The binder covers a mostly helical patch on a Gag protein from Clathrus columnatus, along with part of the loop at the start of that chain. It is an 80-residue minibinder, and it meets this surface with its second and third helices.

The target sequence is: MWIQSMFPRADNNRLKGEQNWLPWAQTMKDLLENISLWKIIMGEEPKPSPKSPEFEIWKAKDSYIRIAYSQCVKQEIIPKLAGLDEKQAWDLMENEFKQSGTGSIVY

The starting binder is: SEEEELRKFLKSLKKFVKNARKNGNYRMSEEELEELFEGADELFMSVIKAADKDGKGKKAVKLLLEVLEIVEEIVEKSFV

In silico complex, binder last:
């Protein structure tokens, strides 16, 4: 209950962009790690062959993570994740939001 | 049983989605959404933990996938 209820679903806690990437990403990592889903995002549990007995379990994990992302980001981000699996979606958000917040002031 | 709970949850979701597709309205109250996600979270954790441990519950995993597909549809289409 704690773990699932701690996902940042409230409007003011959702990923908005580079301004709150770091605390949001840390929160998501801690929660997903607590329920043993962070390894799949890190690529340590690779996508199995569709023929393997592990595929349906992986697919359920993938679907759950993608639903969690959709609940935990602002609405404008959701379309960017369409068609991506859980790792691709994480990598897209990391690439788009992680770097800009530290180097945006250029003169 | 997990299968029996999954079938009940899935039946309720299918009824909601059938009506939502017909009338174009996927809106849920904040309380209804919270119940949806809590129910889905509980079923996911129960089924996946058992499947990871000894690879059993293949039918429950298939039912869980059906549940998650509908939840994804609701989340995707609940925007106004």
């Amino acid at each position: 209950m704690w773990i699932q209820s701690m996902f940042p679903r409230a409007d003011n806690n959702r990923l908005k962009g580079e301004q709150n990437w770091l605390p949001w990403a840390q929160t998501m990592k801690d929660l997903l790690e607590n329920i043993s889903l962070w390894k799949i995002i890190m690529g340590e549990e690779p996508k199995p062959s569709p023929k393997s007995p592990e595929f349906e379990i992986w697919k359920a994990k993938d679907s759950y993570i993608r639903i969690a992302y959709s609940q935990c980001v602002k609405q404008e981000i959701i379309p960017k994740l369409a068609g991506l699996d859980e790792k691709q979606a994480w990598d897209l958000m990391e690439n788009e939001f992680k770097q800009s917040g530290t180097g945006s002031i250029v003169y | 049983s997990e299968e029996e709970e999954l079938r009940k949850f899935l039946k309720s979701l299918k009824k909601f989605v059938k009506n939502a597709r017909k009338n174009g309205n996927y809106r849920m109250s904040e309380e209804e959404l919270e119940e949806l996600f809590e129910g889905a979270d509980e079923l996911f954790m129960s089924v996946i933990k058992a499947a990871d441990k000894d690879g059993k519950g293949k039918k429950a995993v298939k039912l869980l996938l059906e549940v998650l597909e509908i939840v994804e549809e609701i989340v995707e289409k609940s925007f106004v």

Every structure and outcome here comes from prediction, with nothing measured in a lab. Each step applies mutations to the binder, starting from the best design so far, and is judged against that design.

## Step 1: Positions 68 and 79

What happens with L68K/F79M, both in the third helix? The pair is predicted to be very harmful, and no reliable bound arrangement emerges. L68 had rested on the target's A60, S63 and I67, and F79 on its Q75 and I78. Lysine may put a charge where there is little to balance it, though the two mutations cannot be separated.

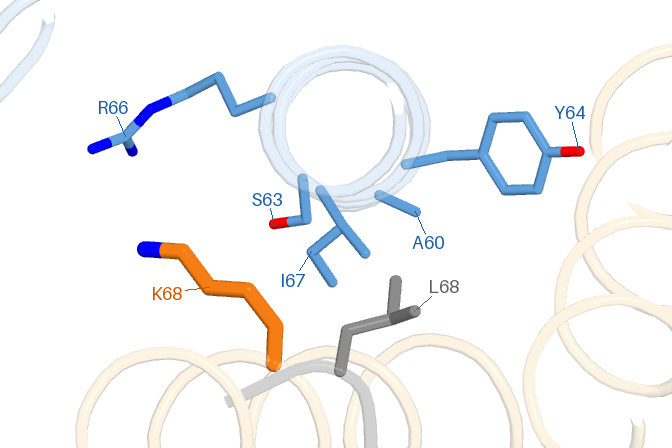
L68K near target A60, S63, Y64 and I67, with the old side chain gray, the new one orange and the target's residues blue. Only one of the repeated predictions is pictured each time, with dashes for its possible hydrogen bonds; some don't hold up in repeat predictions, and the text doesn't count them.

## Step 2: Replacing two phenylalanines

How does F37L/F79Q fare? The modelled interaction gets stronger, and this becomes the best design so far. In the second helix, leucine keeps the contact with target Q71 and adds Q4, while Q79 only grazes the patch its predecessor covered. Binder E30 also gains a salt bridge to target R9. Smaller side chains may let the helices settle differently.

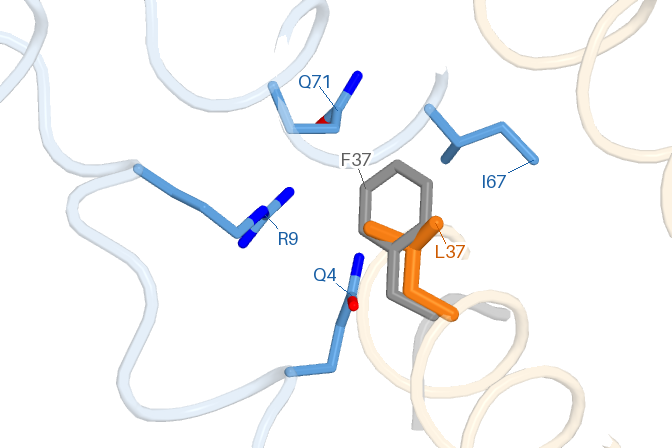
F37L among target Q4, R9, I67 and Q71.

## Step 3: Along the second helix

What about L37F/M45H? It is predicted to be harmless but no improvement, so it is dropped. The restored phenylalanine touches target Q4, R9 and Q71, and histidine keeps methionine's contact with target I35 but loses W2. Binder V75 picks up target S70 while the E30 salt bridge disappears, so gains and losses may cancel.

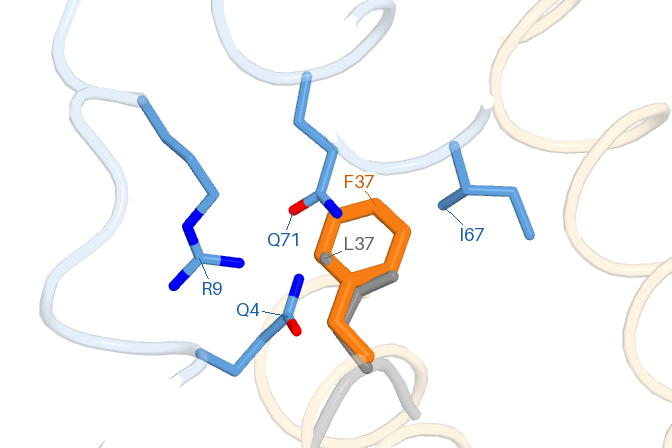
L37F beside target Q4, R9, I67 and Q71.

## Step 4: Tryptophan and proline

Does F44W/L65P change the picture? The modelled interaction gets much weaker, with no dependable placement of the binder. F44, in the second helix, had nestled among target L37, A60, K61 and Y64, while L65, in the third, lay against E56, K59 and A60. Tryptophan may be too large, and proline tends to disrupt helices. Either could be responsible.

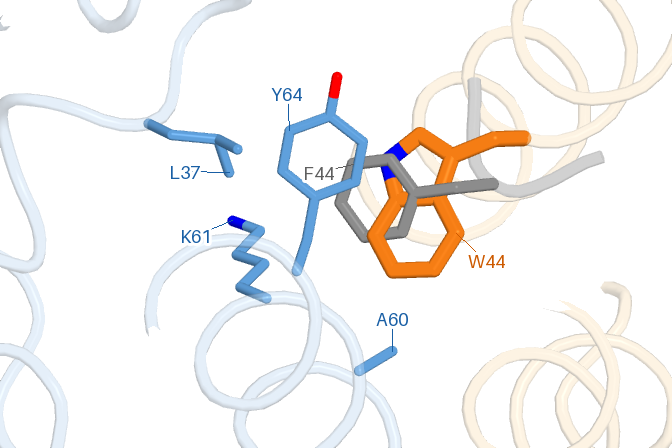
F44W at the site formed by target L37, A60, K61 and Y64.

## Step 5: Positions 44 and 62

Where does F44L/K62Y lead? It is predicted to be very harmful. Leucine still reaches target A60 and Y64 but loses L37 and K61, suggesting it underfills the site. In the third helix, tyrosine trades lysine's salt bridge with target E56 for a hydrogen bond, which may add to the cost.

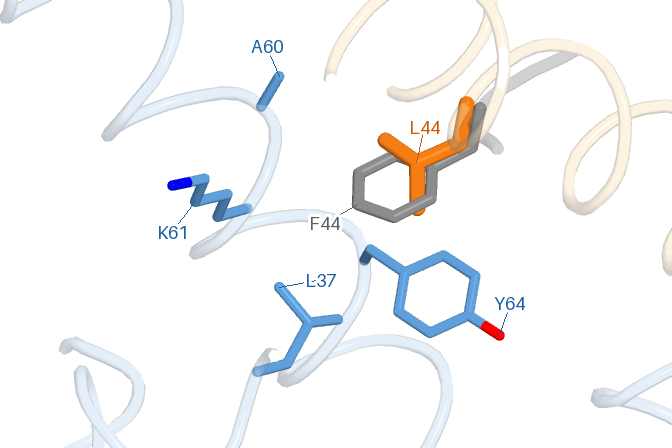
F44L with target L37, A60, K61 and Y64.

## Step 6: Histidine and aspartate

What comes of L37H/E72D? The modelled interaction stays about level, and the pair is not kept. Histidine touches target R9 and Q71 in place of Q4 and Q71. The shorter aspartate stays against target I67 but loses the salt bridge to R66, and binder E30 loses its own bridge too. Neither charge pair appears essential.

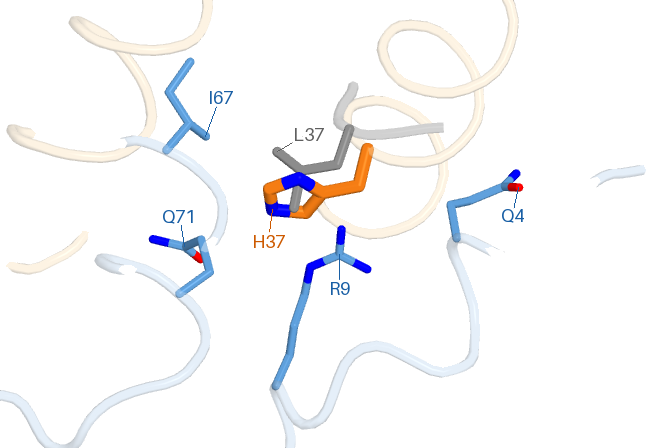
L37H near target Q4, R9, I67 and Q71.

## Step 7: Moving a negative charge

How does the design take E42L/L68D? The modelled interaction gets far weaker. Position 42 touches target W2 before and after, but D68 loses target A60 and keeps only S63. The E30 bridge also goes. As with lysine earlier, a charge at 68 is the likely trouble, since shedding water beside a nonpolar surface is costly.

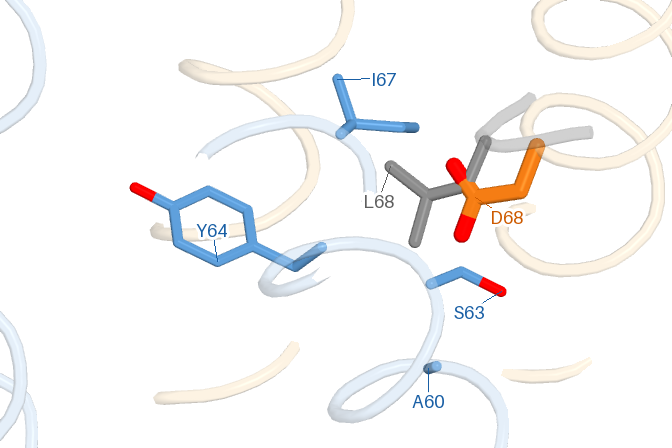
L68D facing target A60, S63, Y64 and I67.

## Step 8: Positions 38, 52 and 79

What does E38R/D52S/Q79V do? The trio is predicted to be harmless, with no gain to carry forward. Position 38 goes from brushing target S5 to resting on W2, and valine settles against target Q75. Serine gives up aspartate's salt bridge with target K61, so that bridge is either dispensable or offset by the new contacts.

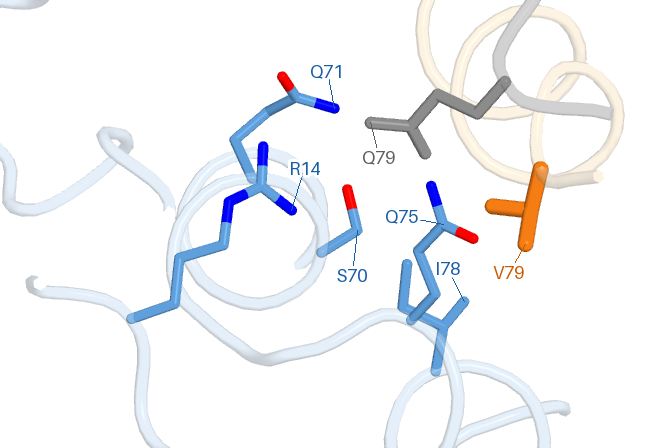
Q79V near target R14, S70, Q71, Q75 and I78.

## Step 9: Two conservative swaps

Does I48V/L64M make a difference? The modelled interaction is essentially unchanged, and neither mutation stays. I48 only skimmed target I57, A60 and K61, and valine still skims I57 and K61. Methionine loses leucine's faint touch on target A60. There was probably little to lose.

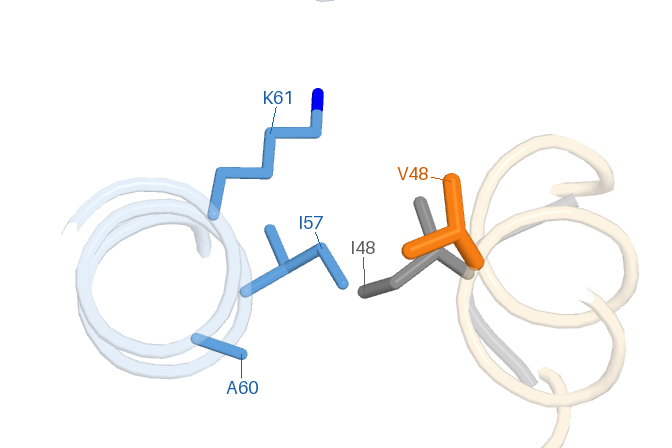
I48V beside target I57, A60 and K61.

## Step 10: Positions 33, 44 and 71

What follows from L33M/F44N/V71F? The combination is predicted to be very harmful, leaving no trustworthy model of the complex. L33 had only brushed target R9 and Q71, and V71 had rested on I67. Small, polar asparagine seems a poor substitute for the ring at 44, but the extra bulk at 71 could also interfere.

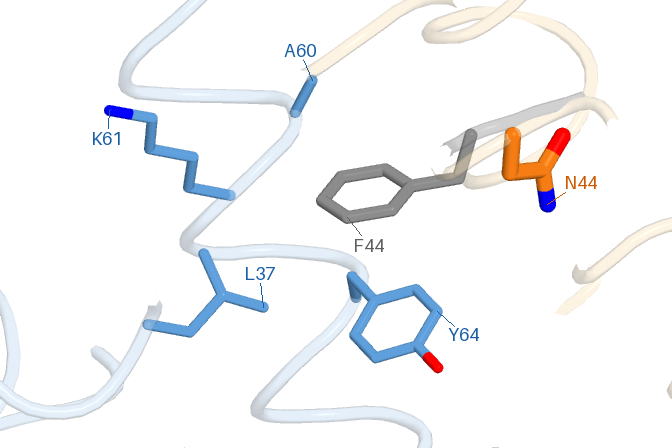
F44N among target L37, A60, K61 and Y64.

## Step 11: Histidine and tyrosine

How about F44H/K62Y? The modelled interaction gets much weaker. Histidine touches target Y64 and hydrogen-bonds to the backbone of A60, but loses L37 and K61. Y62 makes no lasting contact, and the E30 bridge is gone. A polar ring may not replace phenylalanine's nonpolar bulk, although K62Y shares the suspicion here, as in step 5.

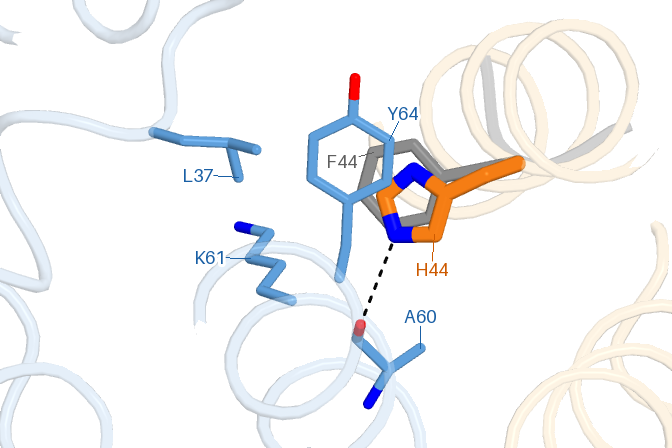
F44H against target L37, A60, K61 and Y64.

## Step 12: Two shorter side chains

What is the effect of I48V/Q79N? It is predicted to be harmless, and the best design so far stands. Valine now rests on target I57 and asparagine on target Q75, where their predecessors made only glancing contact. Firmer contact at these positions does not seem enough to help.

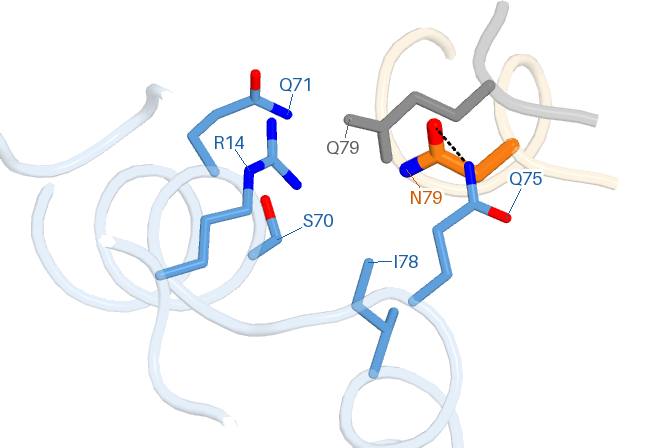
Q79N with target R14, S70, Q71, Q75 and I78.

## Step 13: First and third helices

Does S12A/I70V matter? The modelled interaction holds steady, and the pair is set aside. Neither position contacts the target consistently, before or after. Binder L65 loses its touch on target E56 at no apparent cost.

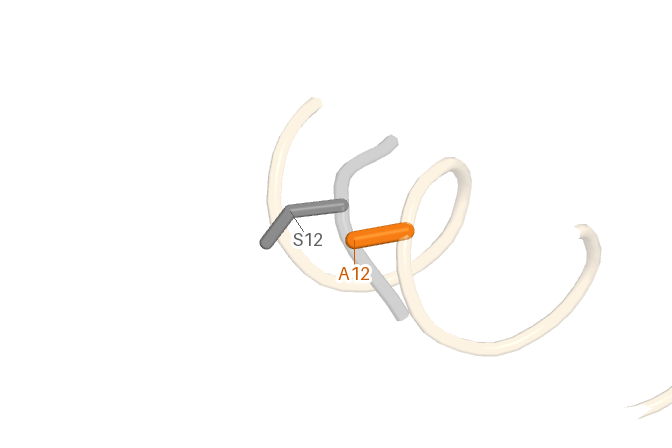
S12A, with no target residue close enough to draw.

## Step 14: Glycine, serine and valine

How does D41G/E42S/L68V turn out? It is predicted to be harmful. D41 had touched target W2, Q4 and Y64, hydrogen-bonding to Y64 and the backbone of I3. Glycine loses both bonds and can also loosen a helix. S42 hardly reaches target W2, and V68 loses target A60. New contacts from binder I48 and L64 apparently fail to compensate.

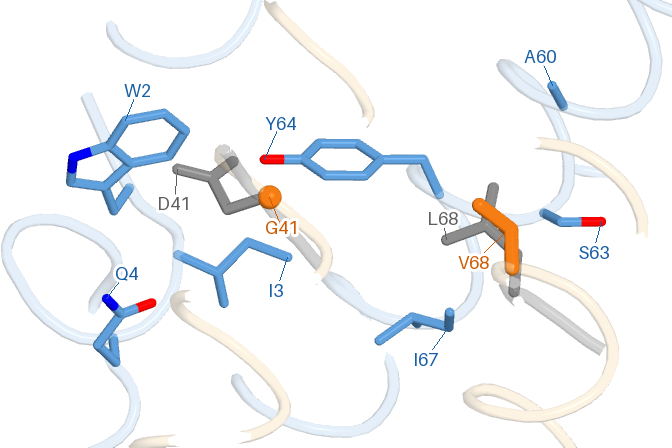
L68V and D41G with target W2, I3, Q4, A60, S63, Y64 and I67.

## Step 15: Positions 48 and 61

What does I48V/V61L bring? The modelled interaction hardly moves, so nothing is adopted. Leucine covers the same target residues as valine, E56 and I57. V48 rests on target I57 while binder A51 lets go of it, which looks like an even trade.

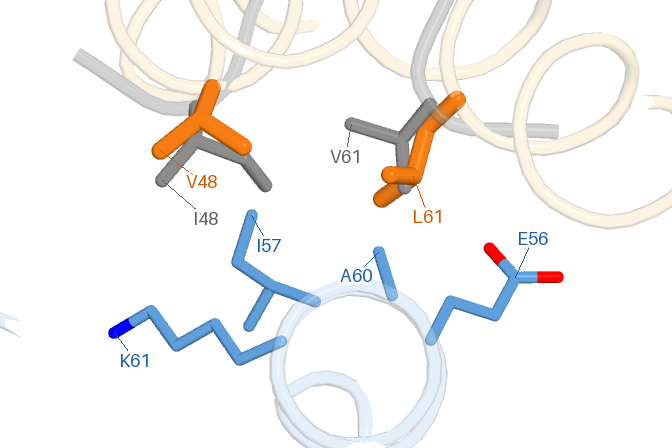
V61L and I48V near target E56, I57, A60 and K61.

## Step 16: A glutamine and two valines

Where does E38Q/L65V/E76V leave the design? It is predicted to be helpful, and all three mutations are carried forward. Q38 reaches target M1, and V65 keeps target K59 and A60 while releasing E56. Position 76, previously without steady contact, now meets target I78, a natural nonpolar partner for valine. Binder L64 and E72 also pack against target A60 and R66, respectively. That added coverage plausibly explains the shared gain.

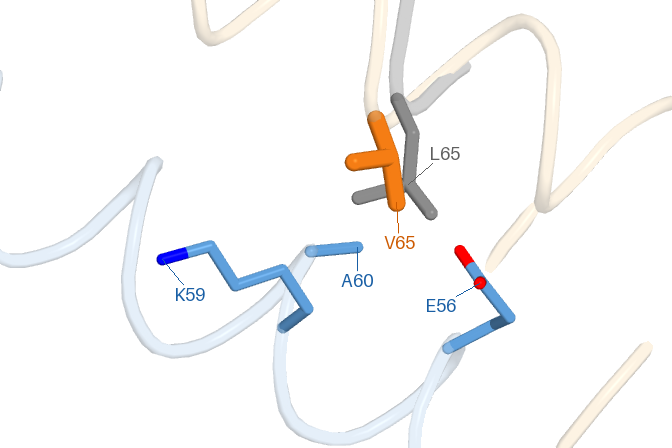
L65V beside target E56, K59 and A60.

## Step 17: Positions 72 and 80

What happens with E72Y/V80Q? The modelled interaction gets stronger, and both mutations stay. Tyrosine gives up the salt bridge to target R66 but still lies against R66 and I67, surfaces that can suit an aromatic ring. Q80, at the binder's tip, loses a faint contact with target Q75. Meanwhile binder E69 gains a salt bridge to target K59 and a hydrogen bond to S63, despite nearing the like-charged D62. The benefit may therefore be partly indirect.

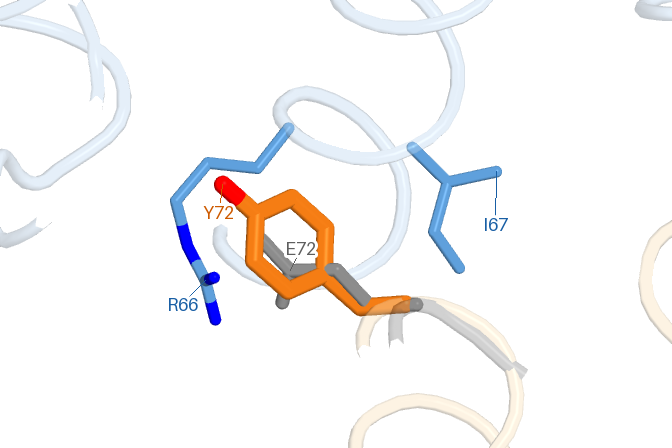
E72Y against target R66 and I67.

## What this target wants

The best design overall comes from step 17 and carries F37L/E38Q/L65V/E72Y/E76V/F79Q/V80Q. Its interface is modelled with confidence, and it is predicted to be far better than the start.

Its sequence is: SEEEELRKFLKSLKKFVKNARKNGNYRMSEEELEELLQGADELFMSVIKAADKDGKGKKAVKLLVEVLEIVYEIVVKSQQ

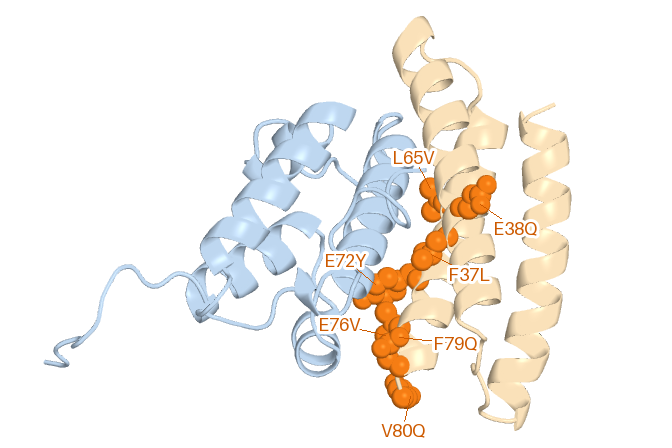
The whole final complex, with the target pale blue, the binder pale orange and side chains that differ from the start as orange spheres.

The predictions favor a nonpolar center: binder F44 among target L37, A60, K61 and Y64, and binder L68 along target A60, S63, Y64 and I67. Every variant that changes either fares worse, though always alongside other mutations. Binder M45, V61, V65, V71 and V76 extend this nonpolar surface, and Y72 lies over target R66 and I67.

Around that center, the models favor well-placed polar groups. Binder D41 hydrogen-bonds to target Y64 and the N-terminal backbone, and binder E69 pairs with target K59 and R66. K62, beside target E56, is worth keeping, since both designs that replace it fare badly. Positions 37, 48 and 79 accept some variety, and the salt bridges from 30, 52 and 72 appear optional.

The predictions argue against charge at 68, larger, smaller or more polar replacements for F44, glycine at 41 and proline within the contacting helices.